# A nanobody on the helical face of a DUF2288 protein

## The site and the starting contacts

The target is a DUF2288 family protein from Gammaproteobacteria, and the binder is a nanobody. Residues are numbered sequentially along each chain.

Target sequence: MTDDLSQLIAEEKAKILAQTALIDWPALEKFYAQGKIILVDQSVNLVDVAYHLTLNNDDVIEQLISAELLTREFNPQAKRWHETQQQVWCVVIKPWVLVQATKD

Starting nanobody: EVQLQESGGGLVQAGGSLRLSCAASGSTFLIDLQGWYRQAPGKQREVVAVIFSDGSAGYVDSVKGRFTISRDNAKNTVYLQMNSLKPEDTAVYYCNVNFAIPGRPSEWGKGTLVTVSS

Folding the sequences together gives this model.
Amino acid sequence: MTDDLSQLIAEEKAKILAQTALIDWPALEKFYAQGKIILVDQSVNLVDVAYHLTLNNDDVIEQLISAELLTREFNPQAKRWHETQQQVWCVVIKPWVLVQATKD
Amino acid sequence: EVQLQESGGGLVQAGGSLRLSCAASGSTFLIDLQGWYRQAPGKQREVVAVIFSDGSAGYVDSVKGRFTISRDNAKNTVYLQMNSLKPEDTAVYYCNVNFAIPGRPSEWGKGTLVTVSS
Repeated sequence: MTDDLSQLIAEEKAKILAQTALIDWPALEKFYAQGKIILVDQSVNLVDVAYHLTLNNDDVIEQLISAELLTREFNPQAKRWHETQQQVWCVVIKPWVLVQATKD
Repeated sequence: EVQLQESGGGLVQAGGSLRLSCAASGSTFLIDLQGWYRQAPGKQREVVAVIFSDGSAGYVDSVKGRFTISRDNAKNTVYLQMNSLKPEDTAVYYCNVNFAIPGRPSEWGKGTLVTVSS
């Protein structure tokens, strides 16, 4: 389409990337207990998922949940992260806190 | 505006394979998330697989390991390779595209019938 629209999308994703930080999981556990955390599968780009959340498109979110790319209840994983003091990638897209396991 | 054309459906025996294609035309450069849905008789439409423009993909649990979604961005075409087909995979399969633009509604194909006989 136009260079302006493509550039705008890239700039929004760059803002999200700049707000993405590596955080120790115990610091996020209270938000998990409050139901505010969304786990993003390692197979997809966290920034791309976060961008789609900013569009407030319910169809995309439902697609990603149904395709098991987004999860809200992950107790076994959260227990493992507590035990290992895991660091995770984190970005806030209000009201949600998106997290993704690190690749090492 | 985007138009979608599905192909590749048909009748196949259980254990067989089919490859579905969905070709997109029109203003396609802003298509980001594409997917395949299916609707069996008397059931609601459900997601089968989704794929982002960078090729990363997700699947419903019932098809993991058997189905593979892929895309050819140069041809604006998304594919669904369906292996080890089962009678419960019988459905009309629909292609869906979503855009990286706020407020732009998704677009749907007309569907292609897949029938898996026992």

The chemical problem is a mixed surface. Target helices present greasy side chains (L5, L55, L64) beside polar ones (H52, Q63) and charges of both signs (K13, D48). Nearby loops add V44, N57, D58 and E68. A binder has to bury the greasy patches without stranding polar groups or setting like charges together.

In the starting model, binder F52 lay against target V44, V49 and L64, and L33 also met L64. Binder N98 hydrogen-bonded to Q63, and K64 formed a salt bridge with E68. Less comfortably, binder D54 sat near target D48, and D61 near E68.

Structures and outcomes alike are computed: they reflect how good each interface is predicted to be, and no experiment stands behind them.

## F52 and the loops around it

The first mutant combined F29Q in CDR1 with F52I in CDR2. Predicted binding was reduced, so the starting design was kept. F29 had only grazed target T2 and S6, whereas F52 packed on V44, V49 and L64. Neither replacement was placed with confidence. Losing the aromatic ring at 52 may have mattered, but the pairing leaves that open.

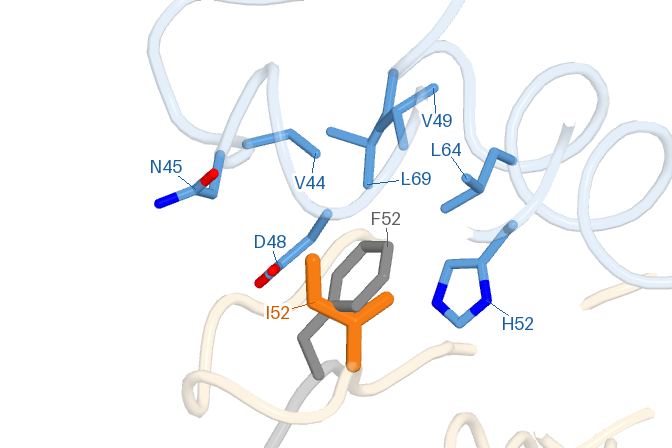
F52I in close-up, with the old side chain gray, the new one orange and target residues, including V44, V49 and L64, blue. Each close-up shows one of several predicted models, with close polar atoms joined by dashes; the discussion ignores those that don't recur across predictions.

Next, F52L was paired with F99A in CDR3. This too was computed to be unfavorable, and the working design stayed as it was. F99 had made only slight contact with target H52 and L55. Both mutations removed an aromatic ring, which may have weakened the greasy contacts, though the model gave no reliable placement for either new residue.

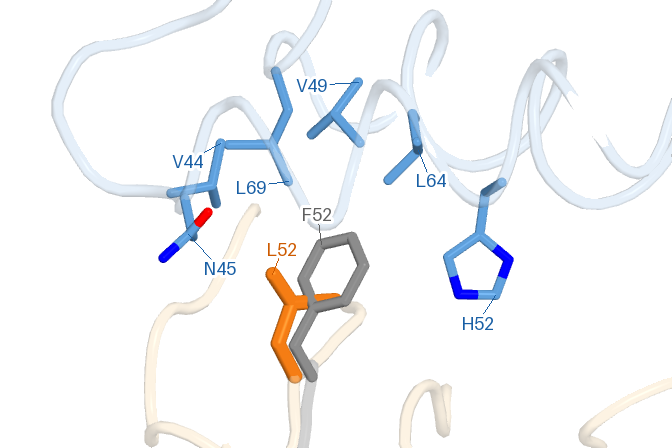
F52L laid onto the earlier design's pose, near target V44, V49, H52 and L64.

The mutant F29Y, N98I carried a predicted loss and was set aside. F29 again had little to lose, but N98 had hydrogen-bonded to target Q63. Isoleucine's side chain cannot form that bond, a plausible reason for the drop, although F29Y was changed alongside it and the new interface was poorly defined.

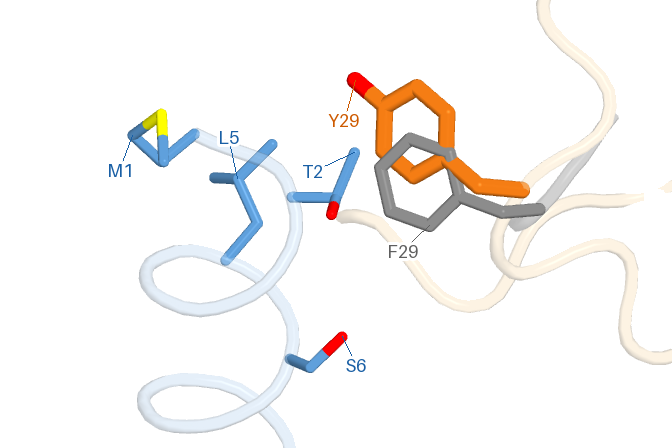
F29Y in close-up, near target M1, T2, L5 and S6.

F52L returned with a different partner, N98M. Predicted binding was reduced and the working design was retained. The pair put at risk both the packing of F52 and the hydrogen bond from N98 to Q63. Methionine, like isoleucine, is a poor substitute for a polar side chain facing glutamine, but the two effects cannot be separated here.

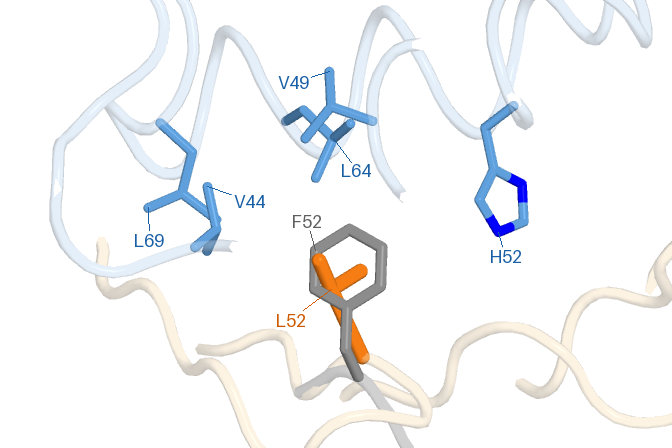
F52L laid onto the earlier design's pose, near target V44, V49, H52, L64 and L69.

A57T in CDR2 was then joined with R104Y in CDR3. The result was computed to be unfavorable, and neither mutation was carried forward. A57 had only brushed target S43 and L69, and R104 had no lasting contact at all. The starting contacts therefore do not explain the loss, and the mutant's own were too uncertain to help.

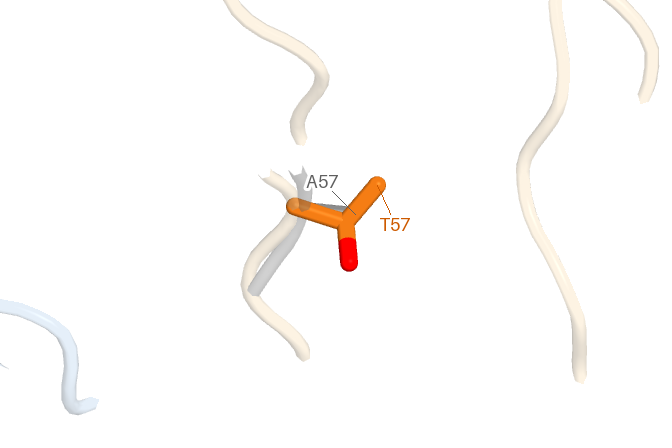
A57T laid onto the earlier design's pose, with no target residue close enough to be drawn.

The mutant F52Y, A57Q kept an aromatic ring at 52 but added a hydroxyl, and put a longer polar side chain at 57. It brought another predicted loss, leaving the working design unchanged. The added polarity may suit the greasy surroundings of V44, V49 and L64 poorly, but no confident arrangement emerged and the two mutations remain entangled.

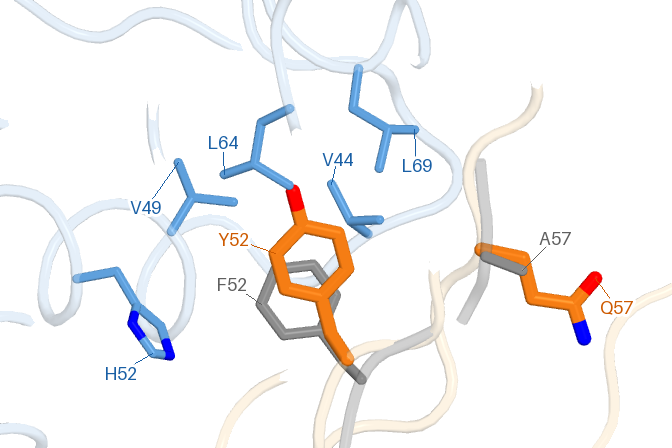
F52Y and A57Q laid onto the earlier design's pose, near target V44, V49, H52, L64 and L69.

## The tips of CDR1 and CDR2

L30G and S56G trimmed two loops at once. Predicted binding was greatly improved, and both mutations entered the working design. On paper they gave contacts up: L30 had packed on target L5 and S56 on V44, while G30 touched nothing steadily and G56 only grazed S43 and V44. In exchange, binder F29 packed on S6 and K64 packed on E68. Smaller side chains may have let the loops settle better, but these contacts do not fully account for so large a gain, nor show which glycine mattered.

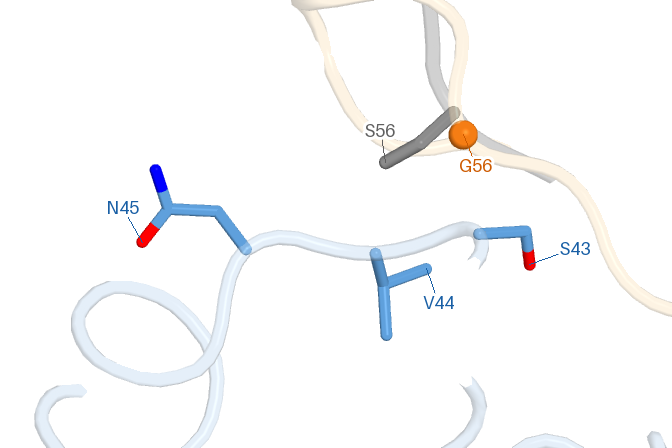
S56G in close-up, near target S43, V44 and N45.

## Around Q63 and L64

N96H, in CDR3, was tested alone. Predicted binding was improved, and H96 joined the working design. Residue 96 touched target Q63 only lightly before and after. Around it, though, binder V47 and V50 now packed on Q63, while Y37 lost its hydrogen bond to that residue. The larger histidine ring may favor this closer packing, but that is an inference from neighboring contacts.

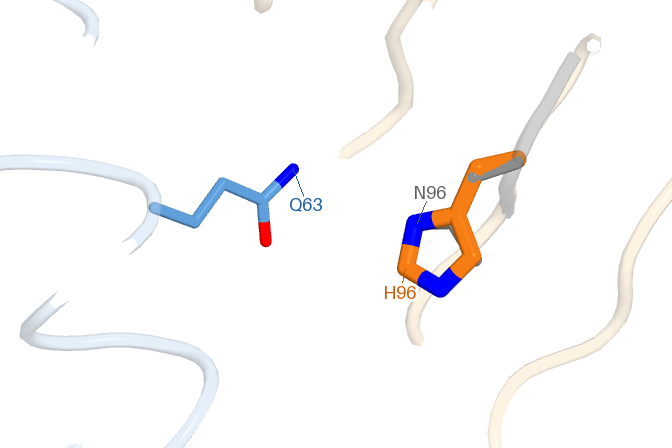
N96H in close-up, near target Q63.

L33H, a single mutation in CDR1, was computed to be strongly unfavorable, and L33 was kept. Leucine had packed on target L64, one greasy side chain against another. Histidine is more polar and likely a poorer match there; the model no longer placed it with any confidence.

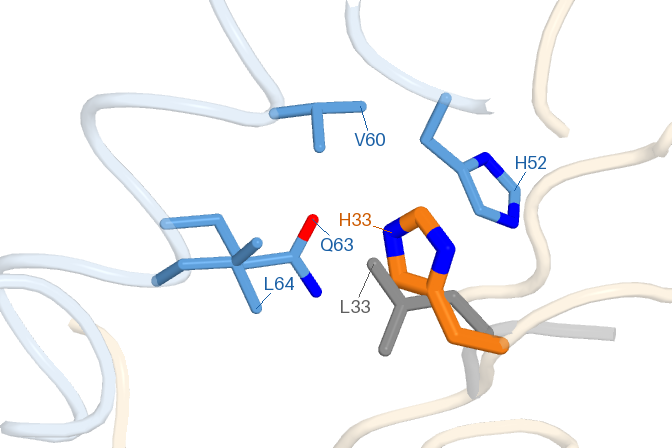
L33H laid onto the earlier design's pose, near target H52, V60, Q63 and L64.

## The CDR3 tip

P102S left predicted binding essentially unchanged, and the working design kept its proline. P102 had packed on target L55; S102 made only slight contact with L55 and N57. The greasy contact thinned without a visible penalty, which suggests that this position contributes little to the prediction.

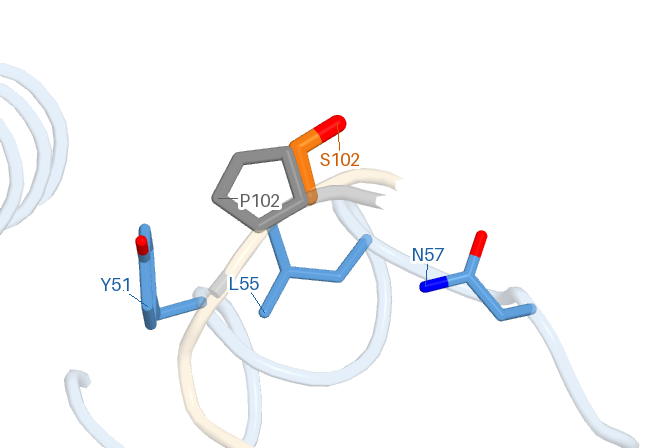
P102S in close-up, near target Y51, L55 and N57.

The mutant G30L, F99N put leucine back at position 30 and a polar residue at 99. Predicted binding was improved, and both mutations were carried forward. L30 now touched target I9 lightly, and the backbone of N99 hydrogen-bonded to N57, where F99 had only skimmed H52 and L55. Elsewhere, binder D32 gained a salt bridge with target K13, though it also came near D48; L33 packed on H52, and F29 lost its contact with S6. The new pairing of opposite charges may have helped, but the gain belongs to the two mutations together.

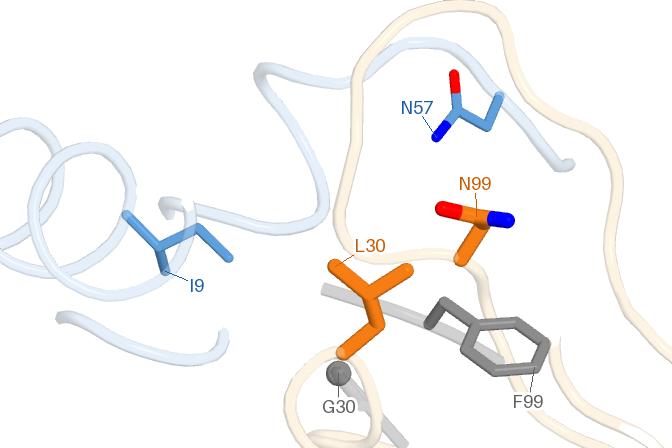
F99N and G30L in close-up, near target I9 and N57.

R104H was predicted to bind about as well as the working design, which was left as it stood. The change cost several polar contacts: the backbone hydrogen bonds from residues 104 and 99 to target N57, and the bond from S106 to D58. Since their loss carried no clear penalty, these bonds may be individually dispensable in the model.

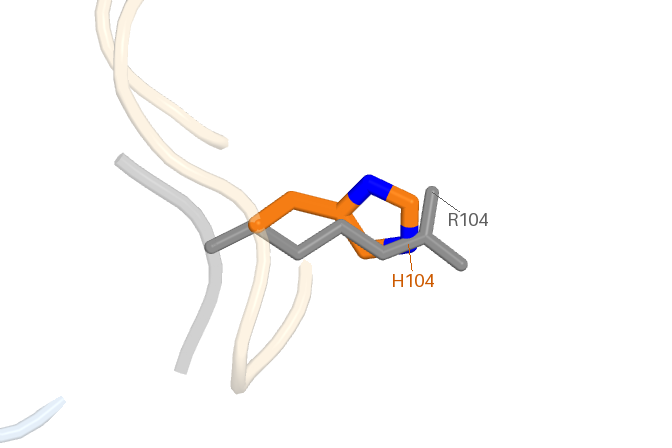
R104H in close-up, with no target residue close enough to be drawn.

## CDR2 and its neighbors

Y59F removed a single hydroxyl. Predicted binding was unchanged, and Y59 stayed. The contact here is a hydrogen bond between the backbones of residue 59 and target A67, and it was present with either side chain. That fits a position where the hydroxyl matters little.

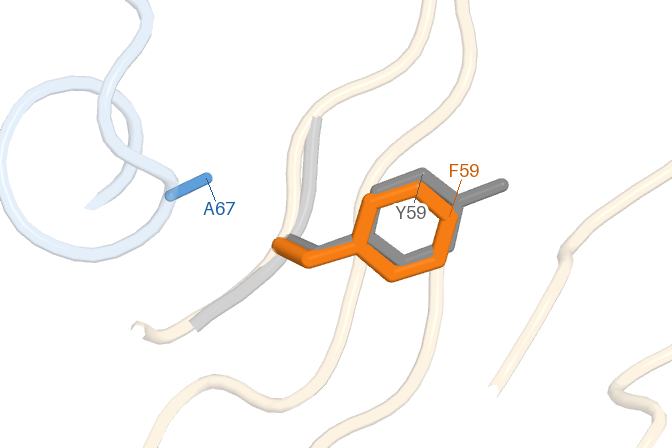
Y59F in close-up, near target A67.

D54S in CDR2 and A100S in CDR3 were made together, with no clear change in predicted binding; neither was adopted. S54 replaced an unfavorable proximity of like charges with a hydrogen bond to target D48. S100 preserved the backbone hydrogen bond to Y51, while S106 lost its bond to D58. The relief at D48 may have been offset elsewhere, or may simply count for little.

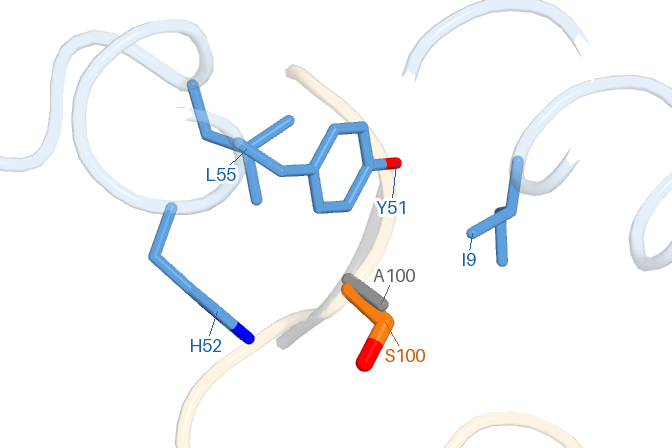
A100S in close-up, near target I9, Y51, H52 and L55.

G58I in CDR2 was combined with P105R in CDR3. Predicted binding was strongly reduced, and the working design was kept. G58 had lightly touched target A67 and L69, and P105 had grazed D58. Arginine's positive charge might have been expected to suit D58, yet neither new side chain was confidently placed. Both mutations added bulk, which may have disturbed the fit, but their shares cannot be divided.

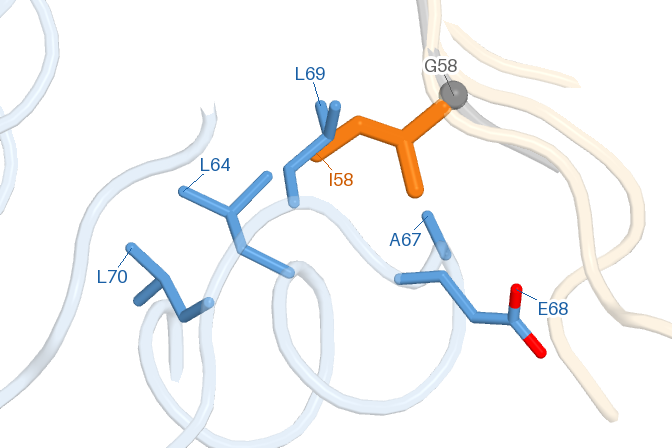
G58I laid onto the earlier design's pose, near target L64, A67, E68, L69 and L70.

D54S reappeared, now with I101Y in CDR3. The pair was computed to be neutral, so D54 and I101 remained. S54 again hydrogen-bonded to D48. Y101 kept both of isoleucine's contacts, packing on target L5 and a backbone hydrogen bond to N57. An aromatic ring can evidently replace the aliphatic side chain in this model.

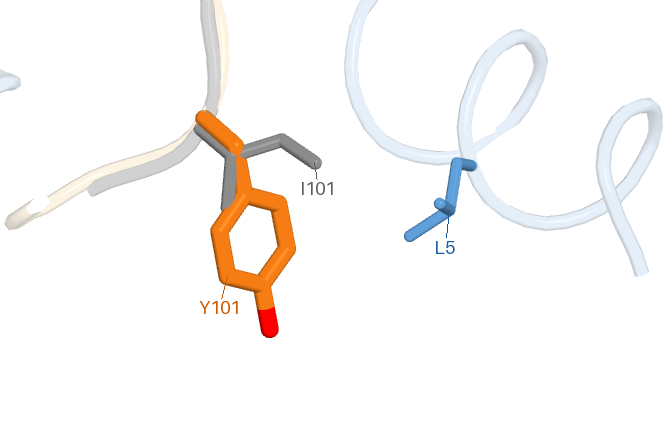
I101Y in close-up, near target L5.

G58L tested a large side chain at position 58 on its own. Predicted binding was reduced, and the glycine was retained. L58 did find greasy partners in target V44, L69 and L70. Around it, however, L33 lost L64, and V47 gave up Q63 and S66 in favor of L69. The bulk probably displaced neighbors, costing more than its own packing returned.

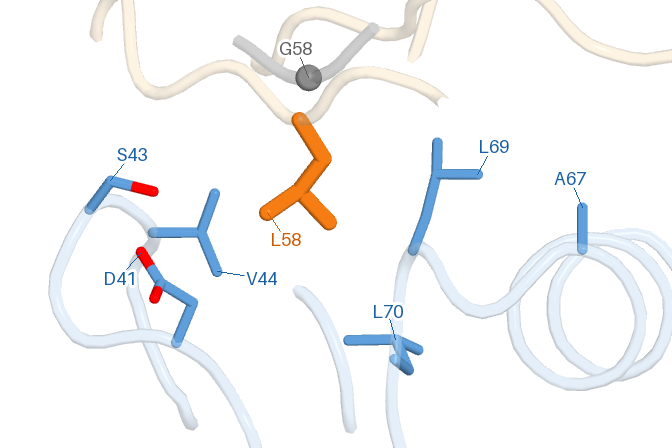
G58L in close-up, near target V44, A67, L69 and L70.

## The finished interface

The best design overall was the G30L, F99N mutant, predicted to be far better than the start. Because position 30 returned to leucine, it differs from the starting sequence only by S56G, N96H and F99N.

Final nanobody: EVQLQESGGGLVQAGGSLRLSCAASGSTFLIDLQGWYRQAPGKQREVVAVIFSDGGAGYVDSVKGRFTISRDNAKNTVYLQMNSLKPEDTAVYYCHVNNAIPGRPSEWGKGTLVTVSS

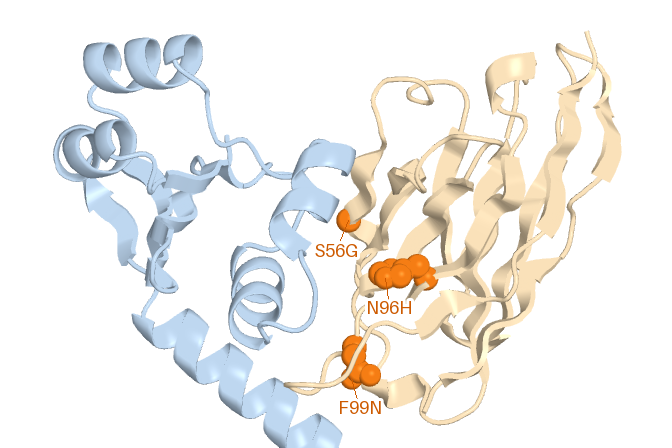
The whole final complex, with the target pale blue, the binder pale orange and the side chains that differ from the start as orange spheres.

## What this target wants from a binder

The predictions favor a greasy center with polar contacts around it. Leucine at 33, facing L64 and H52, has the clearest support, since histidine alone brought a large predicted loss. Phenylalanine at 52 is the safest choice against V44 and V49: isoleucine, leucine and tyrosine all appeared in weaker mutants, though always with a second mutation. Asparagine at 98 suits Q63, and the greasy replacements tried there fared worse, again in pairs.

Position 58 favors glycine. Leucine alone was unfavorable, and isoleucine did badly alongside P105R. Histidine at 96 was favorable by itself. Glycine at 56 and asparagine at 99 belong to favorable pairs, so their separate worth is unproven, as is the best residue at 30.

Charge also deserves attention. In the final model, K64 pairs with E68 and D32 with K13, contacts worth preserving although neither binder residue was varied. D54 still sits near D48, but serine there brought no predicted gain in two paired tests.

Other positions look more forgiving: 59 accepted phenylalanine, 102 serine and 104 histidine, each alone, while 100 and 101 tolerated changes made alongside D54S. The main things to avoid are a polar side chain at 33, bulk at 58 and, more tentatively, the loss of F52 or N98.